The target was a bacterial protein of the DUF4276 family, possibly a single domain of it. Its site combined an exposed stretch of backbone near the N-terminus with a largely hydrophobic surface formed by several helices. Every structure and outcome described here was computed rather than measured, so the effects on binding, however plausible, remain predictions.

Target sequence: MAGKKILLVEGKGDEHVLKHVVEAGYADAPSSPVPEGVVVAPPPGTLLPRVGIWIMPDNHAEGILEDFLRFLVPEGSRLLEHVESSVASIPEGECLFPKQATPKAIIHTWLAWQEEPGKPLGTAITARYLDPEVEQVDVLVGWLKRIFYP

Starting binder, a minibinder of 72 residues: MDEFTLAILHAMIELREDSDGSVIFVIEEEEGEDEGSDEPEIEEVSEDGNKKTIKIKYNGKTYTLTQIELEQ

Predicted complex (target, then binder):
């Protein structure tokens, strides 16, 4: 068996995911995430795969994909500060998105105010509106390599 | 800079549409066909119920990325 399985989790799923992984037979899985990402070897005597577990954004804070993408916004950007203050100052009762979507609002507003507004996220990385050469991406790459290229 | 990792990130973005709840991304690796590319190839495959799936072919392996929405 050469299969490997990765679980990337957004939102409030981190405690439930690790509990379910242990219940599925991965008895050595930790009870909480670790900064470098979890990798659990296949249980002996089973056909179960190696499993990697990553809790968005950084295996520490609760969050979503856009919290991770926030790390890719170039450092020292006064435009990003303006984005954040603008989103935070939306009058009470006029904010149409739920609070949990605030990271989405920030990232998409940041992209709306770039040289070419409204680029899709993948194209935005190519254009370096989101710069993947950051420590947080290096950690993710290392975790993936431990799963797929041990 | 790492092509495989960027392809995974792109696929997560492609699968993650207007979800504001908890989601799981499942990535499964299978020994692929013998004609692997050294450049990631993304192929959108299907949506079935609460699951959305994209396949990525890279270096002779097929990676199936599935987004599953969790109930709250």

The binder began with its first helix across target residues including Leu65, Leu121, Leu144 and Phe148, and its first strand paired with the target's backbone from Lys4 to Glu10. Each round mutated the reference, meaning the best design so far, and was compared with it. Mutated residues always belonged to the binder, and the partners named for them to the target.

Round 1 put methionine in place of Phe4, valine in place of Leu9 and tryptophan in place of Met12. These first-helix residues had rested on the target's Phe148, on Phe68 and Ile125, and on Leu8, respectively. The design ranked far lower. It could not be placed reliably on the target, so there were no new contacts to read, though reshaping so much of the hydrophobic face may have spoiled the fit.

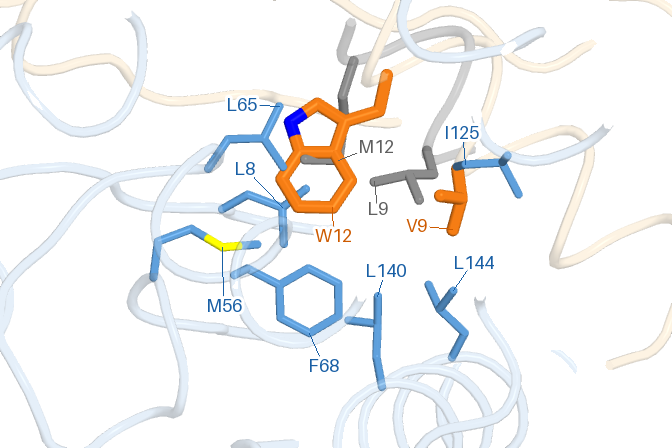
Tryptophan in place of Met12 and valine in place of Leu9 near the target's Leu8, Phe68 and Ile125, with old side chains gray, new ones orange and target residues blue. Here and below, any dashes link polar atoms that lie close in one sampled model; the discussion ignores those that don't recur across predictions.

Round 2 tried aspartate in place of Glu17, valine in place of Ile27 and valine in place of Glu47. Glu17, in the first helix, had grazed Lys104; Ile27, in the first strand, had paired with and leaned on Ile6; Glu47, in the second strand, had no lasting partner. Predicted affinity was higher, and all three mutations entered the reference. Val27 paired with the backbone of Lys4 and touched Lys4, Ile6 and Phe148, while Asp17 only brushed His108 and Leu121 and Val47 stayed clear. The smaller branched side chain may have let the strand settle better, but it was not tested alone.

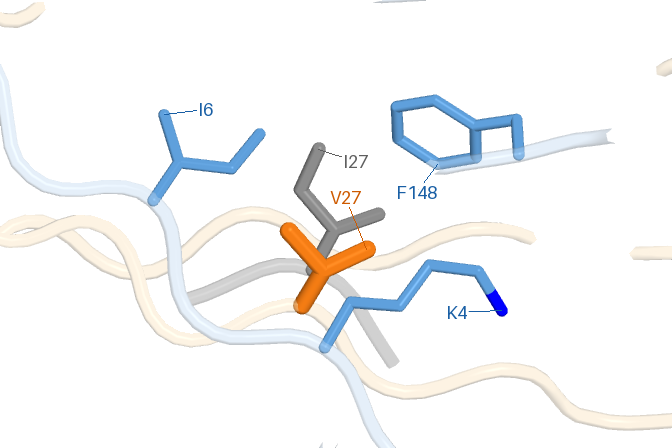
Valine in place of Ile27 beside the target's Lys4, Ile6 and Phe148, with the old binder laid onto the new pose.

Round 3 introduced phenylalanine in place of His10, tryptophan in place of Arg16 and tryptophan in place of Tyr58. In the helix, His10 had touched Gly122, and Arg16 had lain against Leu65, salt-bridged to Glu10 and Glu66 though near the positive Lys104. Tyr58, in the third strand, had skimmed Tyr149. Predicted binding was greatly reduced. Phe10 met Ile125, Trp16 met Val9, Met56 and Leu65, and Trp58 found no partner. The added hydrophobic contact probably could not repay the lost salt bridges.

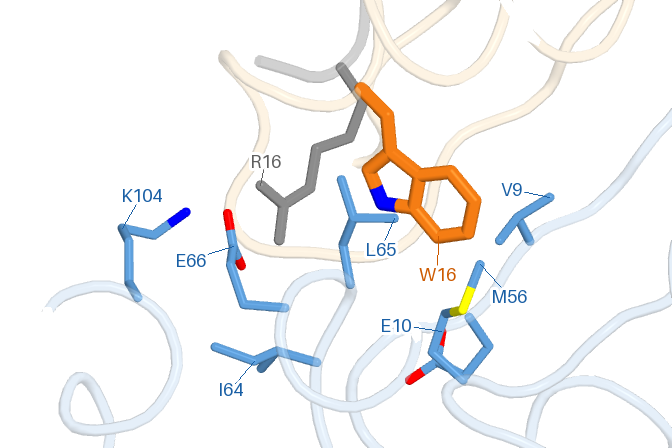
Tryptophan in place of Arg16 among the target's Val9, Glu10, Met56, Leu65 and Glu66.

Round 4 placed aspartate in place of both Glu14 and Tyr58. Glu14, in the helix, had lightly touched Pro120, Gly122 and Thr123, and Tyr58 had just reached Tyr149. The design was predicted to bind worse. Asp14 hydrogen-bonded to the backbone of Gly122 and Asp58 made no contact, while the binder's Arg16 lost its bridge to the target's Glu66. The shorter acid may have drawn the helix out of position.

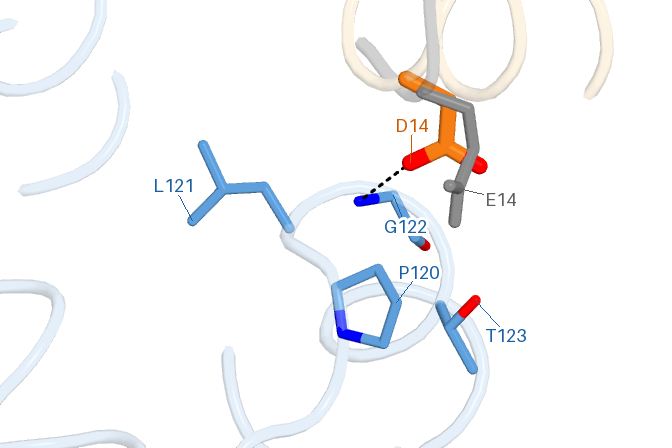
Aspartate in place of Glu14 near the target's Pro120, Gly122 and Thr123.

Round 5 combined leucine in place of Ile13 with alanine in place of both Glu14 and Val27. Ile13 had sat in the helix against Leu65 and Leu121, Glu14 had brushed the region around Gly122, and Val27 had contacted Lys4, Ile6 and Phe148. Predicted affinity was much lower. Leu13 additionally reached Leu69 and Ile125, but Ala14 touched nothing, Ala27 engaged only Ile6, and the pose shifted. A better-surrounded leucine apparently did not offset the disturbance elsewhere.

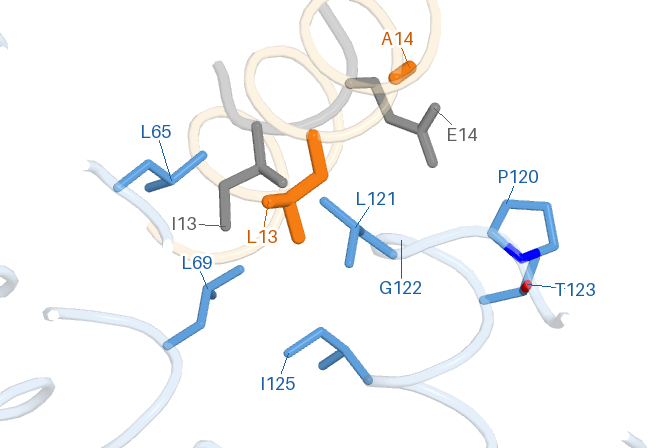
Leucine in place of Ile13 and alanine in place of Glu14 near the target's Leu65, Leu69, Leu121 and Ile125.

Round 6 tested proline in place of Asp2 and alanine in place of Arg16. Asp2, just ahead of the helix, had touched Lys145, and Arg16 had held Glu10, Glu66 and Leu65. This variant ranked far below the reference. Pro2 kept the Lys145 contact, whereas Ala16 hardly reached Leu65 and could form no salt bridge. As in round 3, removing the positive charge beside the target's glutamates was the likely cost.

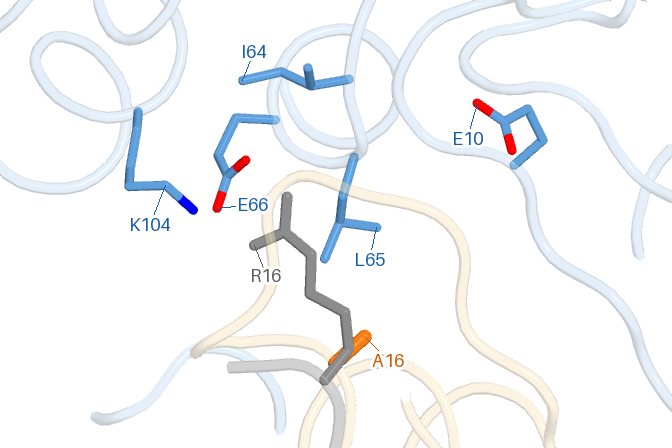
Alanine in place of Arg16 opposite the target's Glu10, Leu65 and Glu66.

Round 7 paired asparagine in place of Met12 with leucine in place of Ile13. Met12 had lain against Ile6 and Leu144, and Ile13 against Leu65 and Leu121. Predicted binding was sharply reduced. Asn12 lost contact with the target, Leu13 again spread to Leu69 and Ile125, and the pose moved. A short polar side chain was probably ill suited to this oily surface, although the shift in both leucine variants also cast suspicion on position 13.

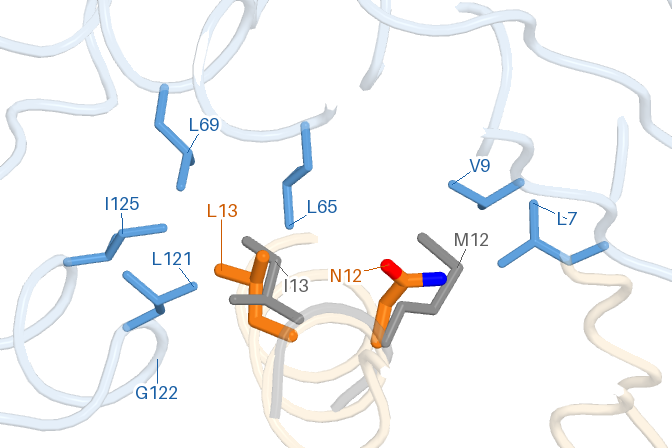
Leucine in place of Ile13 and asparagine in place of Met12 near the target's Leu7, Val9, Leu65 and Leu121.

Round 8 brought leucine in place of Thr5 and tryptophan in place of Tyr63. Thr5, early in the helix, had touched Leu144 and Lys145, and Tyr63, in the fourth strand, had rested on Phe148. The design was predicted to bind better and became the reference. Leu5 nestled among Val141, Leu144, Lys145, Phe148 and Tyr149, while Trp63 only grazed Phe148. Farther along, the binder's His10 and Glu14 gained hydrogen bonds to the target's Thr126 and Thr123. Filling a hydrophobic patch with leucine was the likelier source of the gain, though the mutations were not separated.

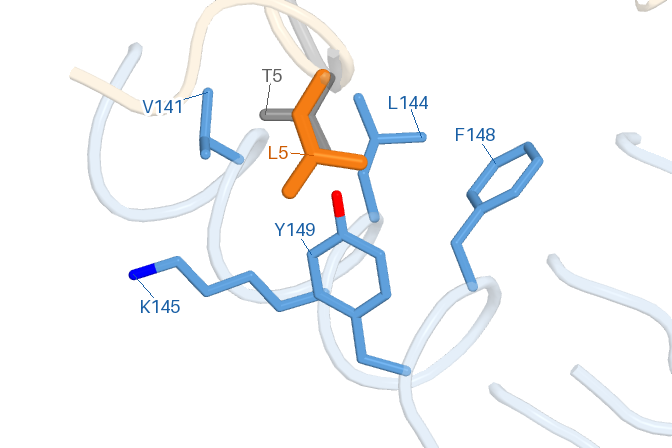
Leucine in place of Thr5 among the target's Val141, Leu144, Lys145, Phe148 and Tyr149.

Round 9 used glycine in place of Ile13 and isoleucine in place of Glu14. Ile13 had contacted Leu65, Leu69, Leu121 and Gly122, while Glu14 had touched Gly122 and hydrogen-bonded to both the backbone and side chain of Thr123. The result ranked much lower. Gly13 scarcely met Leu121, and Ile14 had no steady partner. The pair presumably left a cavity and removed a polar anchor, and glycine also tends to weaken helices.

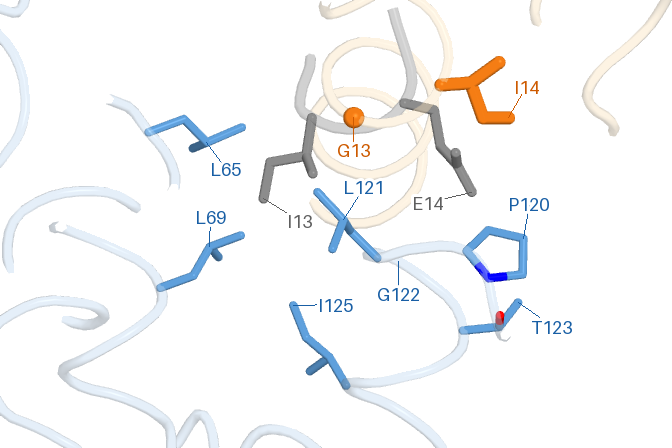
Glycine in place of Ile13 and isoleucine in place of Glu14 near the target's Leu65, Leu121, Gly122 and Thr123.

Round 10 set methionine in place of Asp20 and tryptophan in place of Phe25. Asp20, in the loop after the helix, had been free of the target, and Phe25, in the first strand, had leaned on Leu8. Predicted affinity was far lower. Met20 reached Gln100 and Ala101, and Trp25 kept Leu8 and paired with its backbone. However, the binder's His10 and Glu14 lost hydrogen bonds to the target's Thr126 and Thr123, suggesting that the added bulk had displaced the helix.

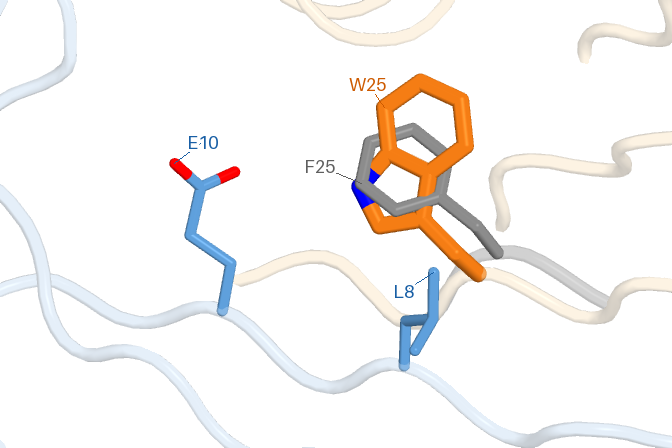
Tryptophan in place of Phe25 beside the target's Leu8 and Glu10.

Round 11 put arginine in place of both Asp2 and Glu14. Asp2 had touched and hydrogen-bonded to Tyr149, and Glu14 had engaged Gly122 and Thr123. Predicted binding was reduced. Arg2 found a salt bridge with Asp138, but Arg14 only skimmed Gly122. Arginine side chains donate hydrogen bonds rather than accept them, so they probably could not stand in for the acids.

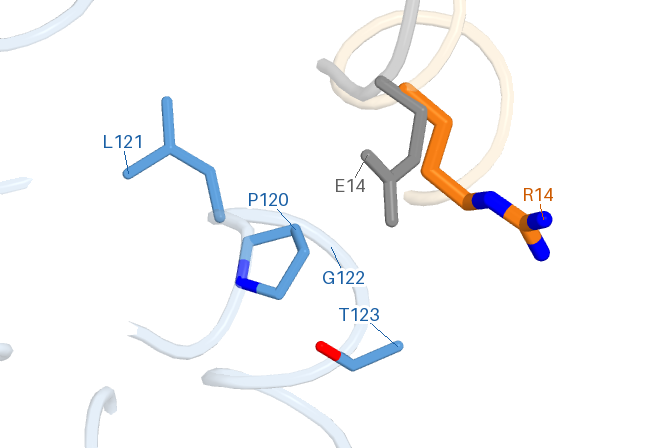
Arginine in place of Glu14 near the target's Pro120, Gly122 and Thr123.

Round 12 tried glutamine in place of Asp17 and tryptophan in place of Glu28. Asp17 had touched Leu121, and Glu28, in the first strand, had brushed Lys4. The design ranked higher, and both mutations were carried forward. Gln17 lay against Pro120 and Leu121 and hydrogen-bonded to the backbone of Leu121, while Trp28 rested on Gly3. A longer, neutral amide plausibly suited this exposed backbone, though the tryptophan may have contributed too.

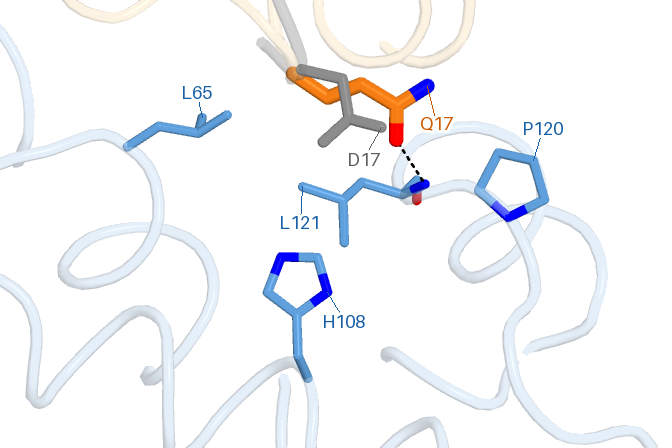
Glutamine in place of Asp17 near the target's His108, Pro120 and Leu121.

Round 13 introduced tyrosine in place of Leu5, valine in place of Arg16 and leucine in place of Phe25. Leu5 had filled the patch between Val141 and Tyr149, Arg16 had contacted Leu65 and salt-bridged to Glu10, and Phe25 had touched Leu8. The design was predicted to bind far worse. Tyr5 lost Phe148, Val16 met Val9 and Leu65 with no salt bridge, and Leu25 moved to Leu7, pairing with its backbone. Any of these changes could have been costly.

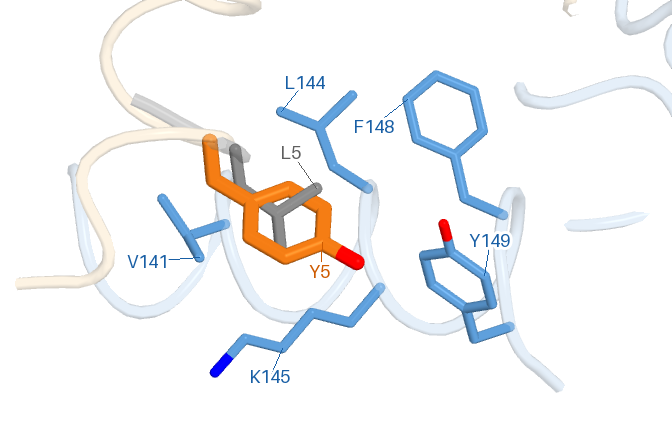
Tyrosine in place of Leu5 among the target's Val141, Leu144, Lys145, Phe148 and Tyr149.

Round 14 tested phenylalanine in place of Leu5 and arginine in place of Ile8. These neighbors on the helix face had shared Leu144 and Phe148, with Leu5 also reaching Val141, Lys145 and Tyr149. The variant ranked far lower, and no dependable pose emerged. A rigid ring and a charge pushed into the same hydrophobic patch may have prevented the helix from seating.

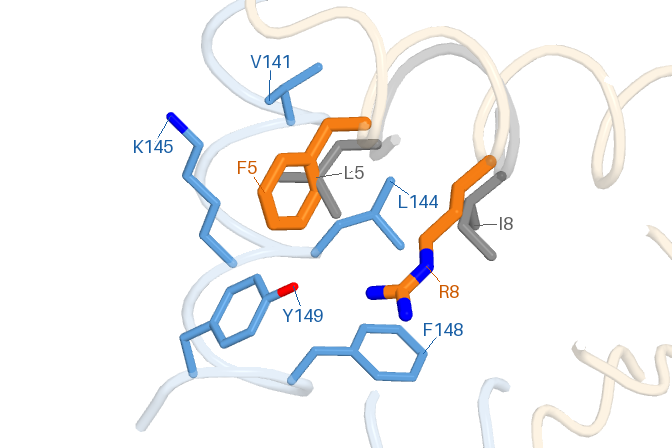
Phenylalanine in place of Leu5 and arginine in place of Ile8 near the target's Val141, Leu144 and Phe148.

Round 15 combined methionine in place of Glu14 with valine in place of Phe25. Glu14 had touched Pro120 and hydrogen-bonded to Gly122 and Thr123, and Phe25 had rested on Leu8. Predicted affinity was much lower. Met14 made no lasting contact, and Val25 paired with and leaned on Leu7, as leucine had. The likely costs were the lost hydrogen bonds and a slip in how the strand lined up.

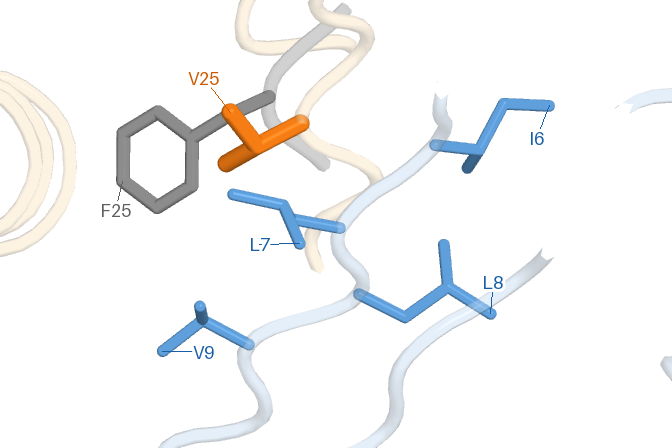
Valine in place of Phe25 along the target's Ile6, Leu7, Leu8 and Val9.

Round 16 put aspartate in place of Gln17 and leucine in place of Val27. Gln17 had engaged Pro120 and Leu121, and Val27 had sat between Ile6 and Phe148. Predicted binding was greatly reduced. Asp17 gave up those partners for a hydrogen bond from its own backbone to Lys104, and Leu27 kept only Phe148. Aspartate seemed unable to replace the amide, while leucine's different branching may have fitted the strand poorly.

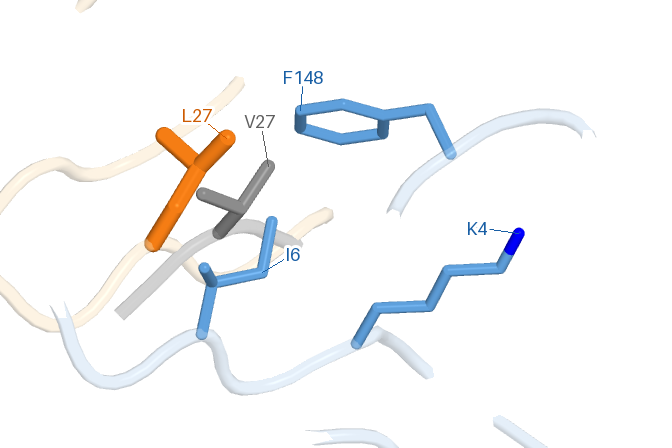
Leucine in place of Val27 near the target's Lys4, Ile6 and Phe148.

Round 17 used alanine in place of Val27 and glutamine in place of Glu29. Val27 had touched Ile6 and Phe148, and Glu29, farther along the strand, had grazed Ala2, Gly3 and Lys4. The design ranked lower. Ala27 kept Phe148 and paired with the backbone of Lys5 but lost Ile6, and Gln29 only brushed Ala2. Alanine was probably too small to span both hydrophobic partners.

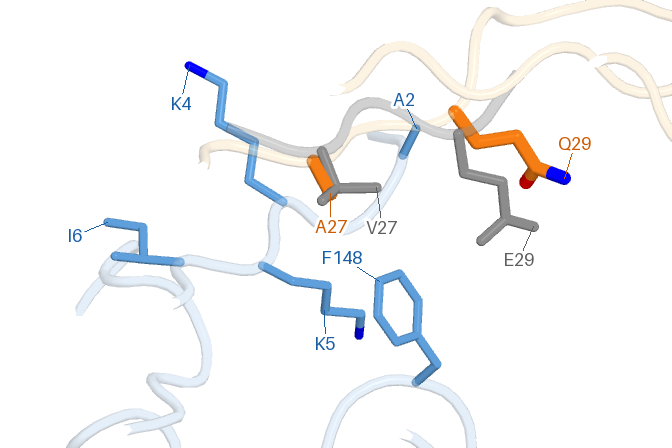
Alanine in place of Val27 and glutamine in place of Glu29 near the target's Ala2, Lys5, Ile6 and Phe148.

Round 18 brought tryptophan in place of Met12, tyrosine in place of Arg16 and valine in place of Ile24. Met12 had contacted Leu8 and Trp143, Arg16 had held Glu10 and Leu65, and Ile24, in the first strand, had touched Leu7. This design was predicted to bind much worse. Trp12 reached Val9, Trp54, Met56, Leu140 and Trp143, Tyr16 met Val9 and Leu65, and Val24 moved to Leu8. The extensive aromatic contact apparently did not make up for the missing salt bridge and the altered strand contacts.

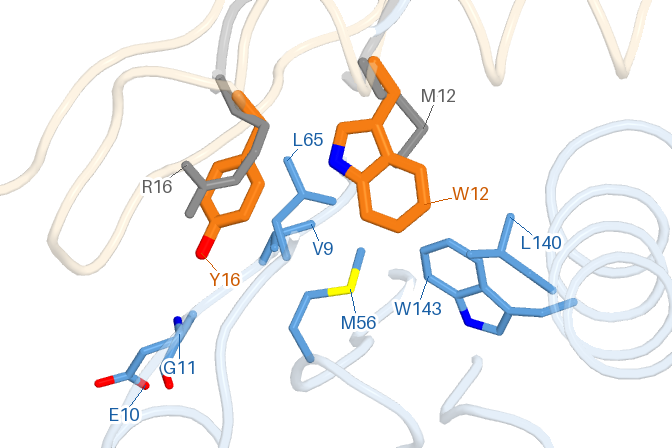
Tryptophan in place of Met12 and tyrosine in place of Arg16 near the target's Val9, Glu10, Leu65 and Trp143.

Round 19 paired aspartate in place of Gln17 with glutamate in place of Val26. Gln17 had touched Pro120 and bonded to the backbone of Leu121, and Val26, in the first strand, had leaned on Lys5. Predicted affinity was lower. Asp17 had no steady partner, and Glu26 lay against Leu7 without forming a salt bridge to Lys5. Together with round 16, this suggested that glutamine mattered at position 17, although neither round isolated it.

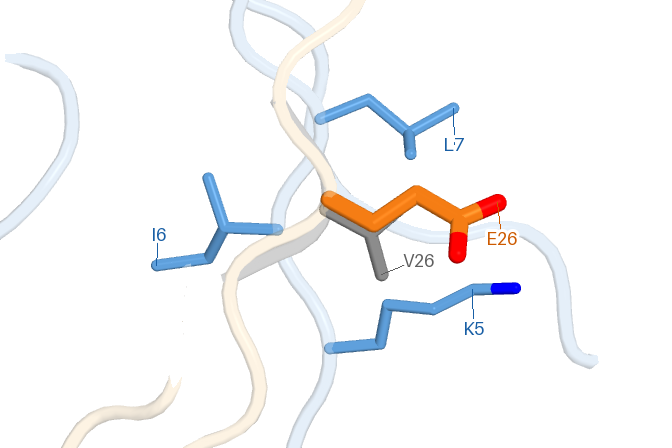
Glutamate in place of Val26 beside the target's Lys5, Ile6 and Leu7.

The best design overall came from round 12. It ranked far higher than the start, with a confidently predicted interface, and carried Leu5, Gln17, Val27, Trp28, Val47 and Trp63.

Final binder: MDEFLLAILHAMIELRQDSDGSVIFVVWEEEGEDEGSDEPEIEEVSVDGNKKTIKIKYNGKTWTLTQIELEQ

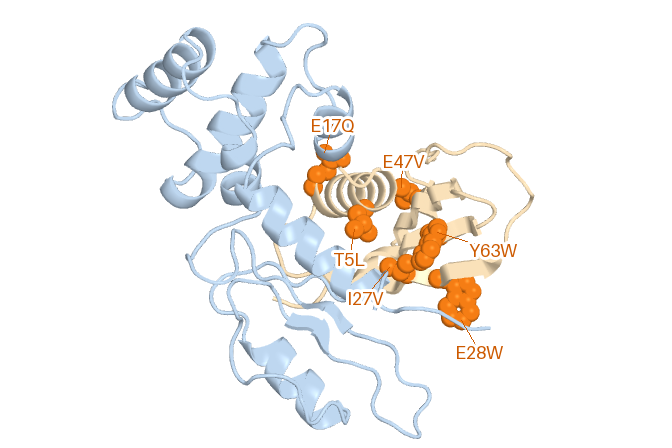
The final complex, with the target pale blue, the binder pale orange and the side chains that differ from the start as orange spheres.

The predictions favored a binder whose first helix presented a hydrophobic face of moderately sized side chains. Phe4, Leu5 and Ile8 covered the target's patch around Leu144, Phe148 and Tyr149, while Leu9 met the target's Leu140, Met12 its Leu8 and Trp143, and Ile13 its Leu65 and Leu121. Beside that face, the favored binder residues were polar: His10 for the target's Thr126, Glu14 for its Gly122 and Thr123, Gln17 for the backbone of its Leu121, and a positive Arg16 for its Glu10. On the binder's first strand, they favored Phe25 against the target's Leu8 and a small branched Val27 between its Ile6 and Phe148.

Because mutations always came in groups, these preferences were inferences. Designs were predicted to fare worse when they put aromatic rings at binder positions 5 or 12, polar or charged groups at 8 or 12, or leucine or glycine at 13, and whenever they replaced Glu14, Arg16, Gln17, Phe25 or Val27. Above all, the predictions argued against trading the binder's salt bridge and hydrogen bonds for more hydrophobic bulk.